The target is a bacterial PhnB-like domain-containing protein.

Target sequence: MASIQQRIVSHLWFDKEAREAAEFYCSIFPDSSIASVTTVHDTPSGDCDVVSFSLFGQPFMAISAGPLFQFNEAISFMVLCDNQQQIDHYWAALSAVPEAEQCGWLKDKYGLSWQIVPTAMEEMMQSRDGASRQRMIQAHMQMKKLDIAELWKAYNAS

Starting minibinder: MERRVRVDLNEEQFERLLERGGEIDVEVVSYRREGDRYLVTVRFYADSELEVALEDIAIHLVVNSR

Co-folded model of the target and the binder:
Amino acid sequence: MASIQQRIVSHLWFDKEAREAAEFYCSIFPDSSIASVTTVHDTPSGDCDVVSFSLFGQPFMAISAGPLFQFNEAISFMVLCDNQQQIDHYWAALSAVPEAEQCGWLKDKYGLSWQIVPTAMEEMMQSRDGASRQRMIQAHMQMKKLDIAELWKAYNAS
Amino acid sequence: MERRVRVDLNEEQFERLLERGGEIDVEVVSYRREGDRYLVTVRFYADSELEVALEDIAIHLVVNSR
């Protein structure tokens, strides 16, 4: 799973859903698959699945080891998107908590936080036109799911 | 505290556990063959649920190593 070039492995703790969650994420992202699953019985939390998988070719592990830990917004995964179709796809597939939606952020059905962000926004942030950049930032602050065309409209406004 | 758990393995994974379980302080105590799978009973020492989870991760890494 982890290679010398990929020395950081994202390790996710679930109560019971590690295998289900890994399969769910792998169904959404390209270049994603389950590498291995080990099931251990008779642990303090019952059955424990340990899963090695990859998302976008990046190494992940997940474990079902009981309700000791829960996800929060302090950690999130940023998915960089080339176009609105990718943004719309990932948003629809992942977002599960409407009240968590803001500024490209969402929370999925397992409580994990994601940011769905267009690469175009990084381009706008590099601009030396401070006024245009600031208008784009203000527009983004008013959005839930990010809209590339609306970000460009704000950027290009006078 | 001594813990006993059962791990669901194929033959190759079981062989790796026999060869390398000592590296993670895990001992095979018995097994039952079910078709082409093995339900392997192992023992190790762990005082907390977190420590058990860490050993479960270690078992996973050993049995799925290249």

Every structure and binding outcome here comes from computation, and none has been measured.

## Mutant 1

Problem: Is the binder stronger with isoleucine in place of its Val5 and aspartate in place of its Glu34?

Solution: No, it is predicted to be weaker, so the starting design remains the parent. Binder Ile5, on the first strand, still meets target Val40 and Thr43, but binder Val7 loses its contact with target Val40, perhaps through crowding. Position 34 makes no lasting contact either way.

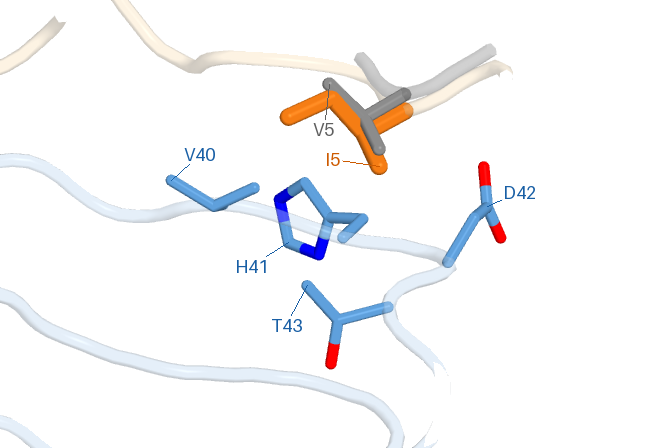
Isoleucine (orange) in place of Val5 (gray), with target Val40, His41, Asp42 and Thr43 in blue. These views use one predicted model apiece and draw its polar contacts as dashes; the text counts only contacts that most of the models share.

## Mutant 2

Problem: Do phenylalanine in place of Leu50, glutamate in place of Val52 and valine in place of Ala53 leave the binder's affinity intact?

Solution: No, predicted affinity drops sharply. These second-helix positions keep their partners and add target Phe69, Thr43 and Ala65, respectively. Three larger side chains may touch more surface yet fit less comfortably.

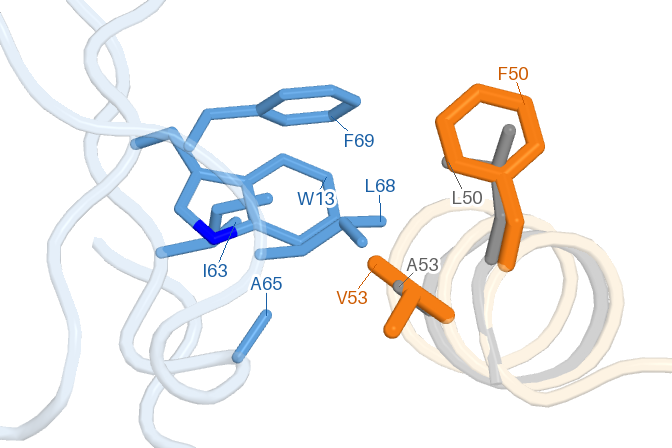
Valine in place of Ala53 and phenylalanine in place of Leu50, near target Trp13, Ala65 and Phe69.

## Mutant 3

Problem: Verdict on a binder with tyrosine in place of Ala53, glutamine in place of His60 and arginine in place of Asn64?

Solution: Strongly detrimental in the prediction, with no reliable bound structure. The parent's His60 hydrogen-bonds to target Thr38, Ser52 and the Val50 backbone, and its Asn64 also bonds to target Thr38. Disturbing this network is one plausible cause.

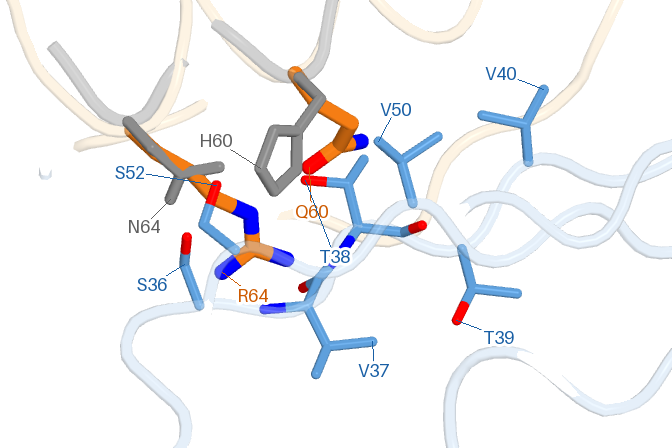
Glutamine in place of His60 and arginine in place of Asn64, overlaid on the parent's pose near target Ser36, Thr38 and Ser52.

## Mutant 4

Problem: Are proline in place of Val7, isoleucine in place of Leu50 and methionine in place of Leu61 enhancing, neutral or detrimental for the binder?

Solution: Highly detrimental to predicted affinity, and the binder's placement becomes uncertain. The original residues rest against target Val40, Trp13 and Met61, respectively. Proline suits strands poorly and may distort this one, though its effect isn't isolated.

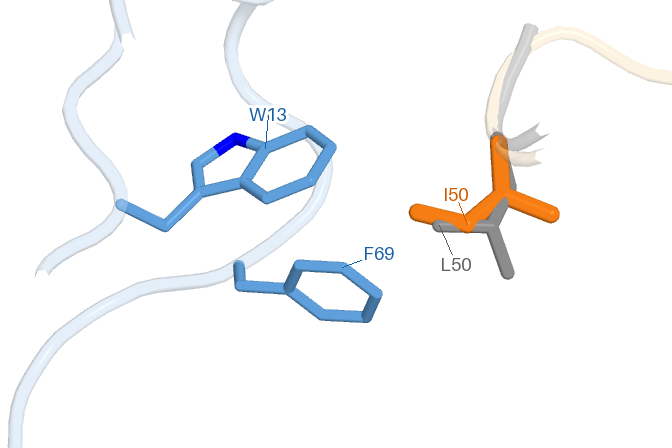
Isoleucine in place of Leu50, overlaid on the parent's pose beside target Trp13 and Phe69.

## Mutant 5

Problem: How does binding shift, if at all, with threonine in place of binder Arg6 and glutamine in place of Val63?

Solution: Predicted binding shifts far downward, leaving no trustworthy pose. The parent's Arg6 forms a salt bridge with target Asp42, while its Val63 only grazes target Thr38. These contacts cannot settle which edit is responsible.

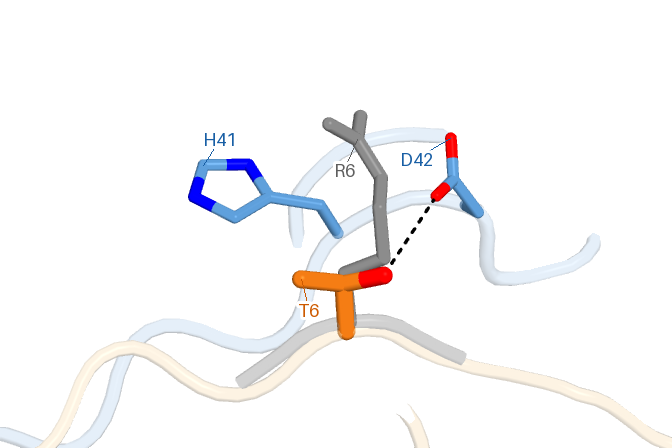
Threonine in place of Arg6, beside target His41 and Asp42.

## Mutant 6

Problem: Could lysine in place of Glu49 and glutamate in place of Ala53 give the binder a tighter hold?

Solution: No, the modelled hold is much looser. Binder Lys49 still meets target Pro44, and binder Glu53 adds target Ala65 to the existing Trp13 contact. A long, charged side chain may fit badly where a methyl group sat against an aromatic ring.

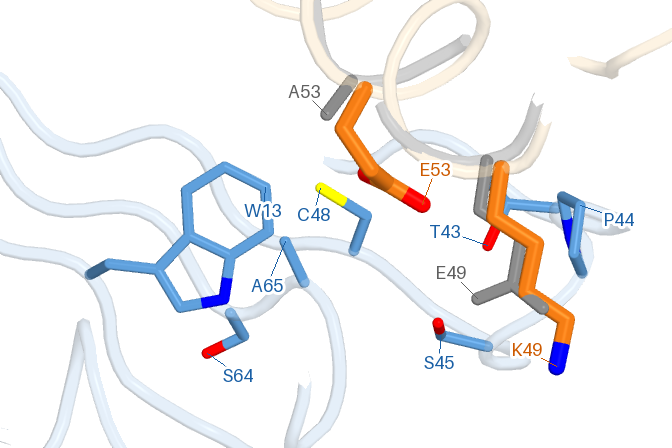
Glutamate in place of Ala53 and lysine in place of Glu49, near target Trp13, Pro44 and Ala65.

## Mutant 7

Problem: Is the binder stronger with valine in place of Arg3 and serine in place of His60?

Solution: No, it is predicted to be far weaker. Binder Val3 settles against target Pro44, but binder Ser60 keeps only histidine's hydrogen bond to target Thr38 and part of its packing, probably because it is too short. The pose shifts, and the losses include binder Asp8's backbone bond to target Thr39.

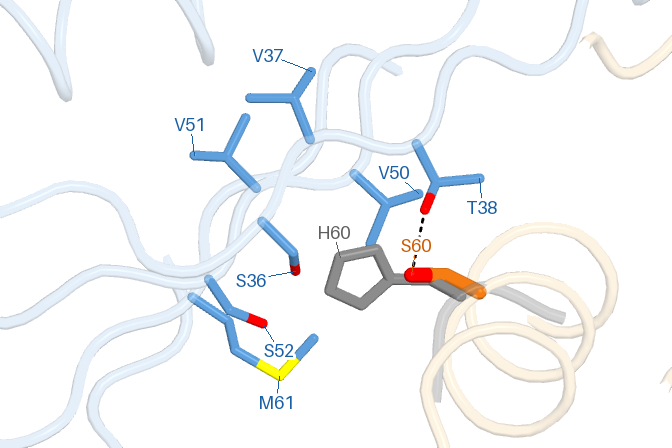
Serine in place of His60, near target Thr38, Val50 and Ser52.

## Mutant 8

Problem: Do aspartate in place of Arg4, isoleucine in place of Val7 and arginine in place of His60 leave the binder's affinity intact?

Solution: No, computed affinity falls steeply, and no dependable complex emerges. The strand edits affect residues beside target Asp42 and Val40. At binder position 60, flexible arginine probably cannot reproduce the hydrogen-bond geometry of histidine's compact ring.

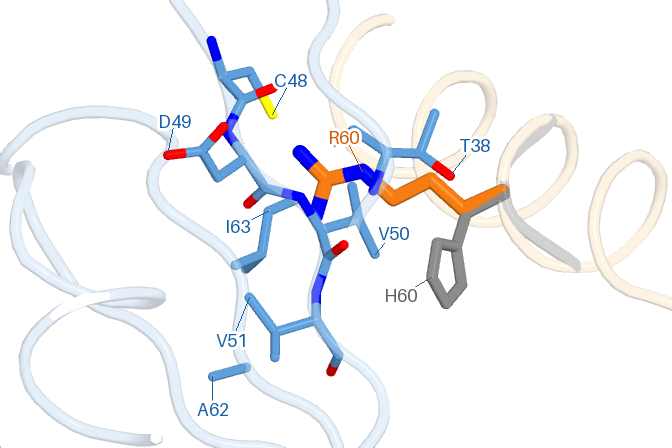
Arginine in place of His60, overlaid on the parent's pose near target Thr38, Val50 and Ile63.

## Mutant 9

Problem: Verdict on a binder with serine in place of Val5, glutamine in place of Leu39 and tyrosine in place of Ala53?

Solution: Very detrimental to predicted binding. Binder Tyr53 gains broad contact, including hydrogen bonds to target Ser45, while binder Gln39 has no steady partner. Binder Ser5 trades nonpolar packing for a bond to the target His41 backbone, and the strand loses its links to target Asp42 and Thr39. Those losses may outweigh tyrosine's new contacts.

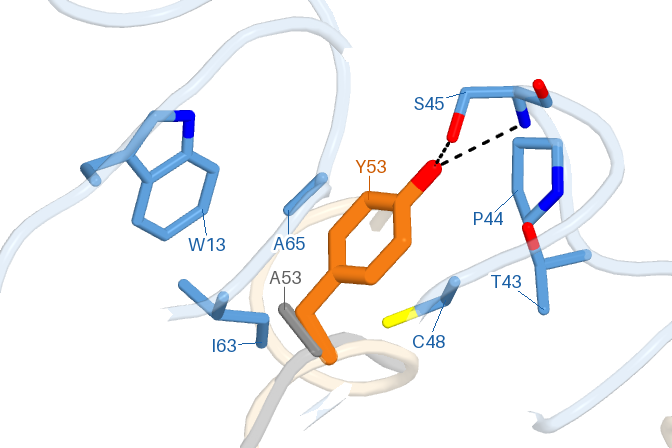
Tyrosine in place of Ala53, among target Trp13, Thr43, Ser45 and Ile63.

## Mutant 10

Problem: Are threonine in place of Arg6 and isoleucine in place of Leu50 enhancing, neutral or detrimental for the binder?

Solution: Neutral in the prediction, so the parent stays. Binder Thr6 keeps the backbone bond to target His41 and replaces the salt bridge to target Asp42 with a hydrogen bond, suggesting the charge is dispensable. Binder Ile50 exchanges target Trp13 for Leu68 and Phe69, and binder His60 gains a bond to target Ser36.

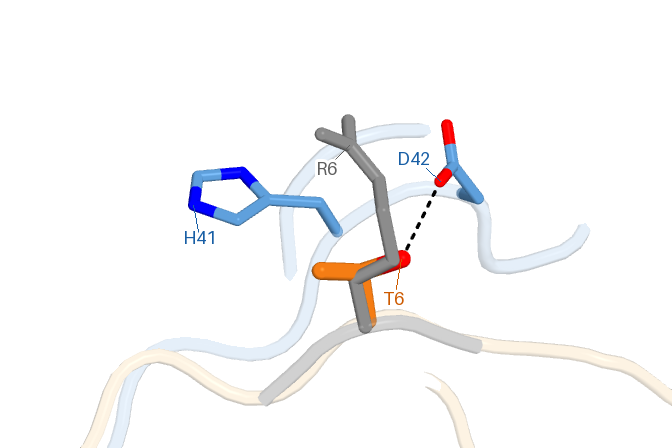
Threonine in place of Arg6, next to target His41 and Asp42.

## Mutant 11

Problem: How does the binder's affinity shift with glutamate in place of Arg6, proline in place of Glu49 and phenylalanine in place of Leu50?

Solution: It is predicted to shift downward. Binder Glu6 keeps the backbone bond but loses the salt bridge, and may repel target Asp42. Binder Pro49 still touches target Pro44, while binder Phe50 spans target Trp13, Leu68 and Phe69.

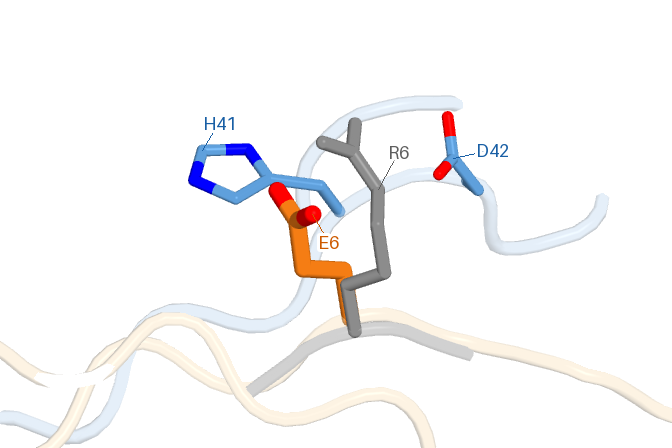
Glutamate in place of Arg6, beside target His41 and Asp42.

## Mutant 12

Problem: Could leucine in place of Phe14, proline in place of Glu49 and leucine in place of Asp56 tighten the binder's hold?

Solution: No, the computed hold stays similar. Binder Leu56 meets target Val40 and Cys48, as aspartate does, and should suit these nonpolar neighbors. Any benefit may be offset by the other edits: binder position 49 loses target Pro44, although position 14 stays off the interface.

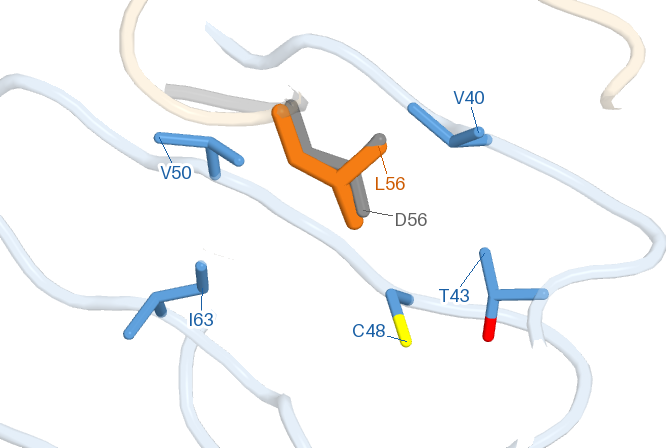
Leucine in place of Asp56, near target Val40, Thr43 and Cys48.

## Mutant 13

Problem: Is the binder stronger with isoleucine in place of Asp8 and methionine in place of Ala53?

Solution: No, it is expected to be much weaker, and its pose is unresolved. The parent's Asp8 binds target Thr39 through the backbone, which isoleucine could also do in principle. Methionine may be too bulky beside target Trp13, in keeping with the earlier enlargements of binder Ala53.

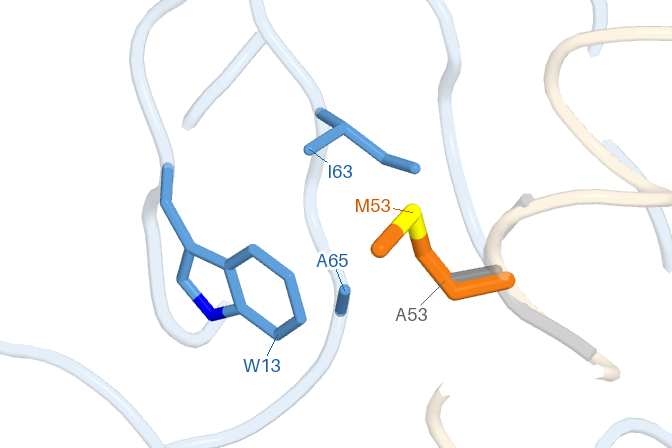
Methionine in place of Ala53, near target Trp13, Ile63 and Ala65.

## Mutant 14

Problem: Do valine in place of Leu50 and leucine in place of Asp56 leave the binder's affinity unchanged?

Solution: No, predicted affinity actually increases, and this mutant becomes the parent. Binder Val50 meets target Phe69 instead of Trp13, and binder Leu56 adds target Thr43 to Val40 and Cys48. Covering this patch without burying a charge plausibly helps, but mutant 12 also carries Leu56, so the credit belongs to the pair.

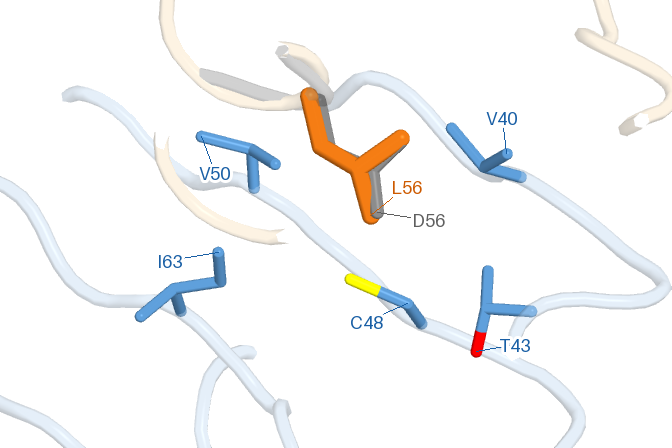
Leucine in place of Asp56, among target Val40, Thr43, Cys48, Val50 and Ile63.

## Mutant 15

Problem: Verdict on arginine in place of Glu49 and threonine in place of Ile57 in the new parent?

Solution: Detrimental to modelled binding. Binder Arg49 reaches target Pro44, but binder Thr57 only brushes target His11 and Ile63, where isoleucine packs. The smaller, more polar side chain probably leaves that space underfilled.

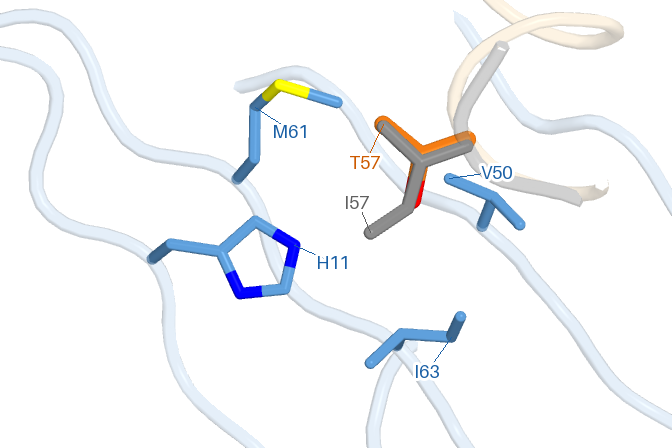
Threonine in place of Ile57, near target His11, Val50, Met61 and Ile63.

## Mutant 16

Problem: Are histidine in place of Arg3, glutamate in place of Gln13 and leucine in place of Phe14 enhancing, neutral or detrimental for the binder?

Solution: Neutral for predicted affinity, and the parent stays. Binder position 3 skims target Pro44 either way, and the two first-helix positions make no lasting contact. Binder Asn64 loses target Ser36 and Thr38 at no evident cost.

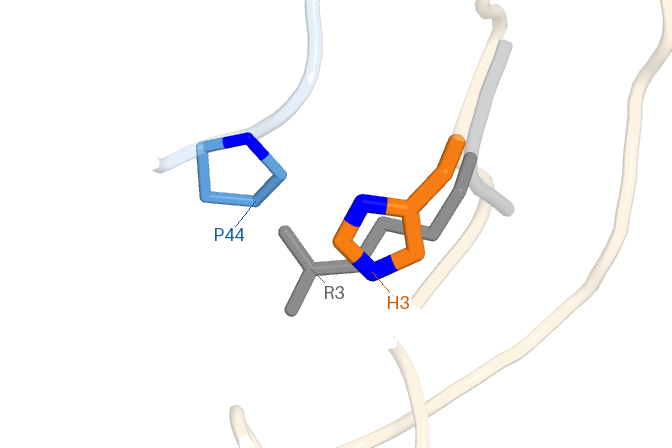
Histidine in place of Arg3, beside target Pro44.

## Mutant 17

Problem: How does the binder's affinity shift with histidine in place of Arg3, arginine in place of Leu54 and aspartate in place of Leu61?

Solution: It shifts upward in the prediction, and all three edits join the parent. Binder His3 only skims target Pro44, position 54 still has no steady partner, and binder Asp61 gives up most of leucine's contact with target Met61. The contacts don't explain this gain.

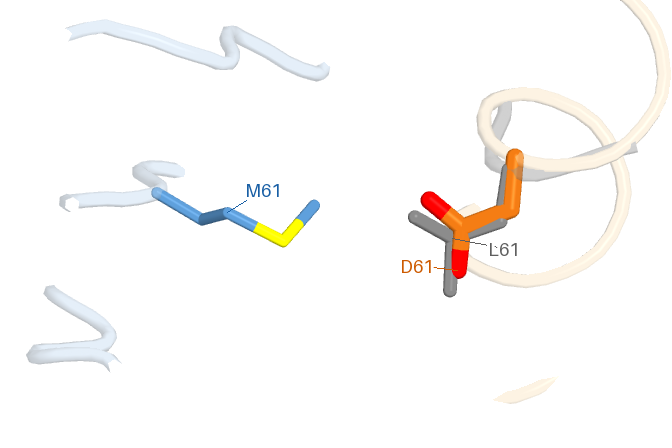
Aspartate in place of Leu61, beside target Met61.

## Mutant 18

Problem: Could tyrosine in place of Arg6, threonine in place of Val7 and tyrosine in place of Leu56 tighten the binder's hold?

Solution: No, the predicted hold is far looser. Binder Tyr56 keeps leucine's partners, but Tyr6 forfeits the salt bridge and Thr7 swaps packing against target Val40 for a bond to the target Thr39 backbone. Binder Asp8 and Val52 also lose their contacts, suggesting that both strand and helix sit less well.

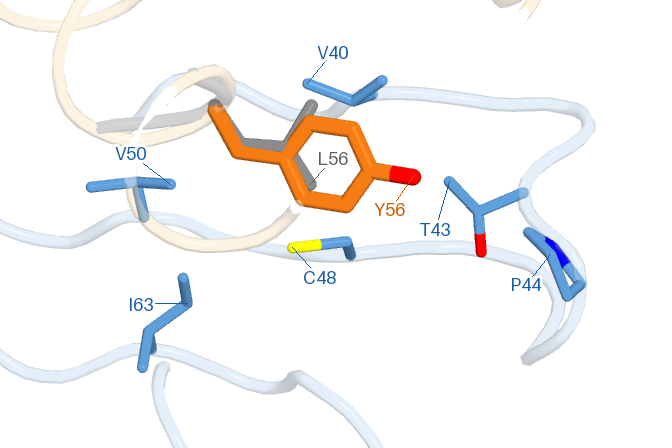
Tyrosine in place of Leu56, near target Val40, Thr43 and Cys48.

## Mutant 19

Problem: Is the binder stronger with serine in place of Arg6, isoleucine in place of Val7 and histidine in place of Asp8?

Solution: No, it is computed to be weaker. Binder Ser6 hydrogen-bonds to target Asp42 instead of forming a salt bridge, and binder Ile7 still meets target Val40. Binder His8 lacks the backbone bond to target Thr39, so frayed strand pairing is a plausible cause.

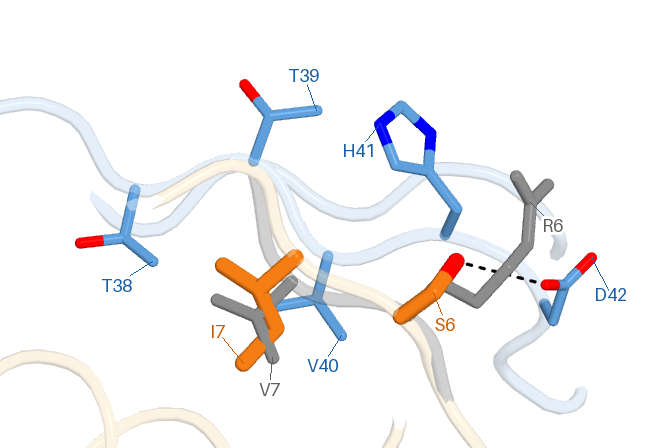
Serine in place of Arg6 and isoleucine in place of Val7, along target Thr38 to Asp42.

## The best design

Mutant 17 is the best overall, with a confidently modelled interface and predicted binding far better than the start. It carries Val50 and Leu56 from mutant 14, plus His3, Arg54 and Asp61.

Final sequence: MEHRVRVDLNEEQFERLLERGGEIDVEVVSYRREGDRYLVTVRFYADSEVEVARELIAIHDVVNSR

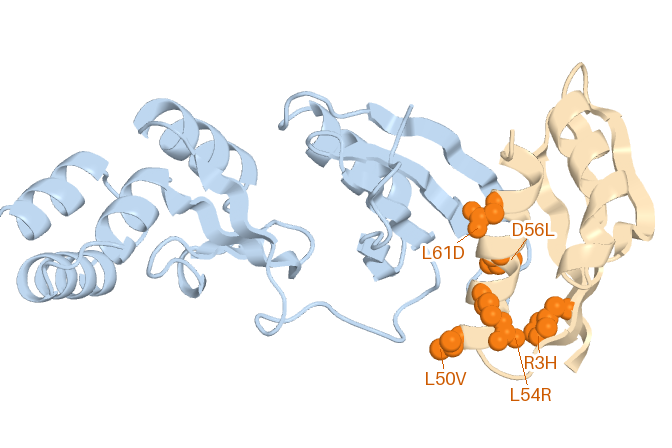
The final complex, with the target pale blue, the binder pale orange and side chains that differ from the start as orange spheres.

## What this target wants

Every mutant combines edits, so these preferences are inferences. The predictions favor a binder strand whose positions 6 and 8 pair with the backbone of target His41 and Thr39, with valines at 5 and 7 against target Val40. Binder position 6 suits a partner for target Asp42, such as arginine, though threonine can serve.

On the binder's second helix, they favor histidine at 60 for bonding to target Ser36, Thr38 and Ser52, and a small alanine at 53 against target Trp13. Aliphatic side chains complete the face: binder Val50 on target Phe69, binder Leu56 over target Val40, Thr43 and Cys48, and binder Ile57 against target His11 and Ile63.

The predictions disfavor binders that enlarge Ala53, replace His60, carry phenylalanine at 50 or glutamate at 6, or disrupt the strand pairing, even when they gain contacts elsewhere.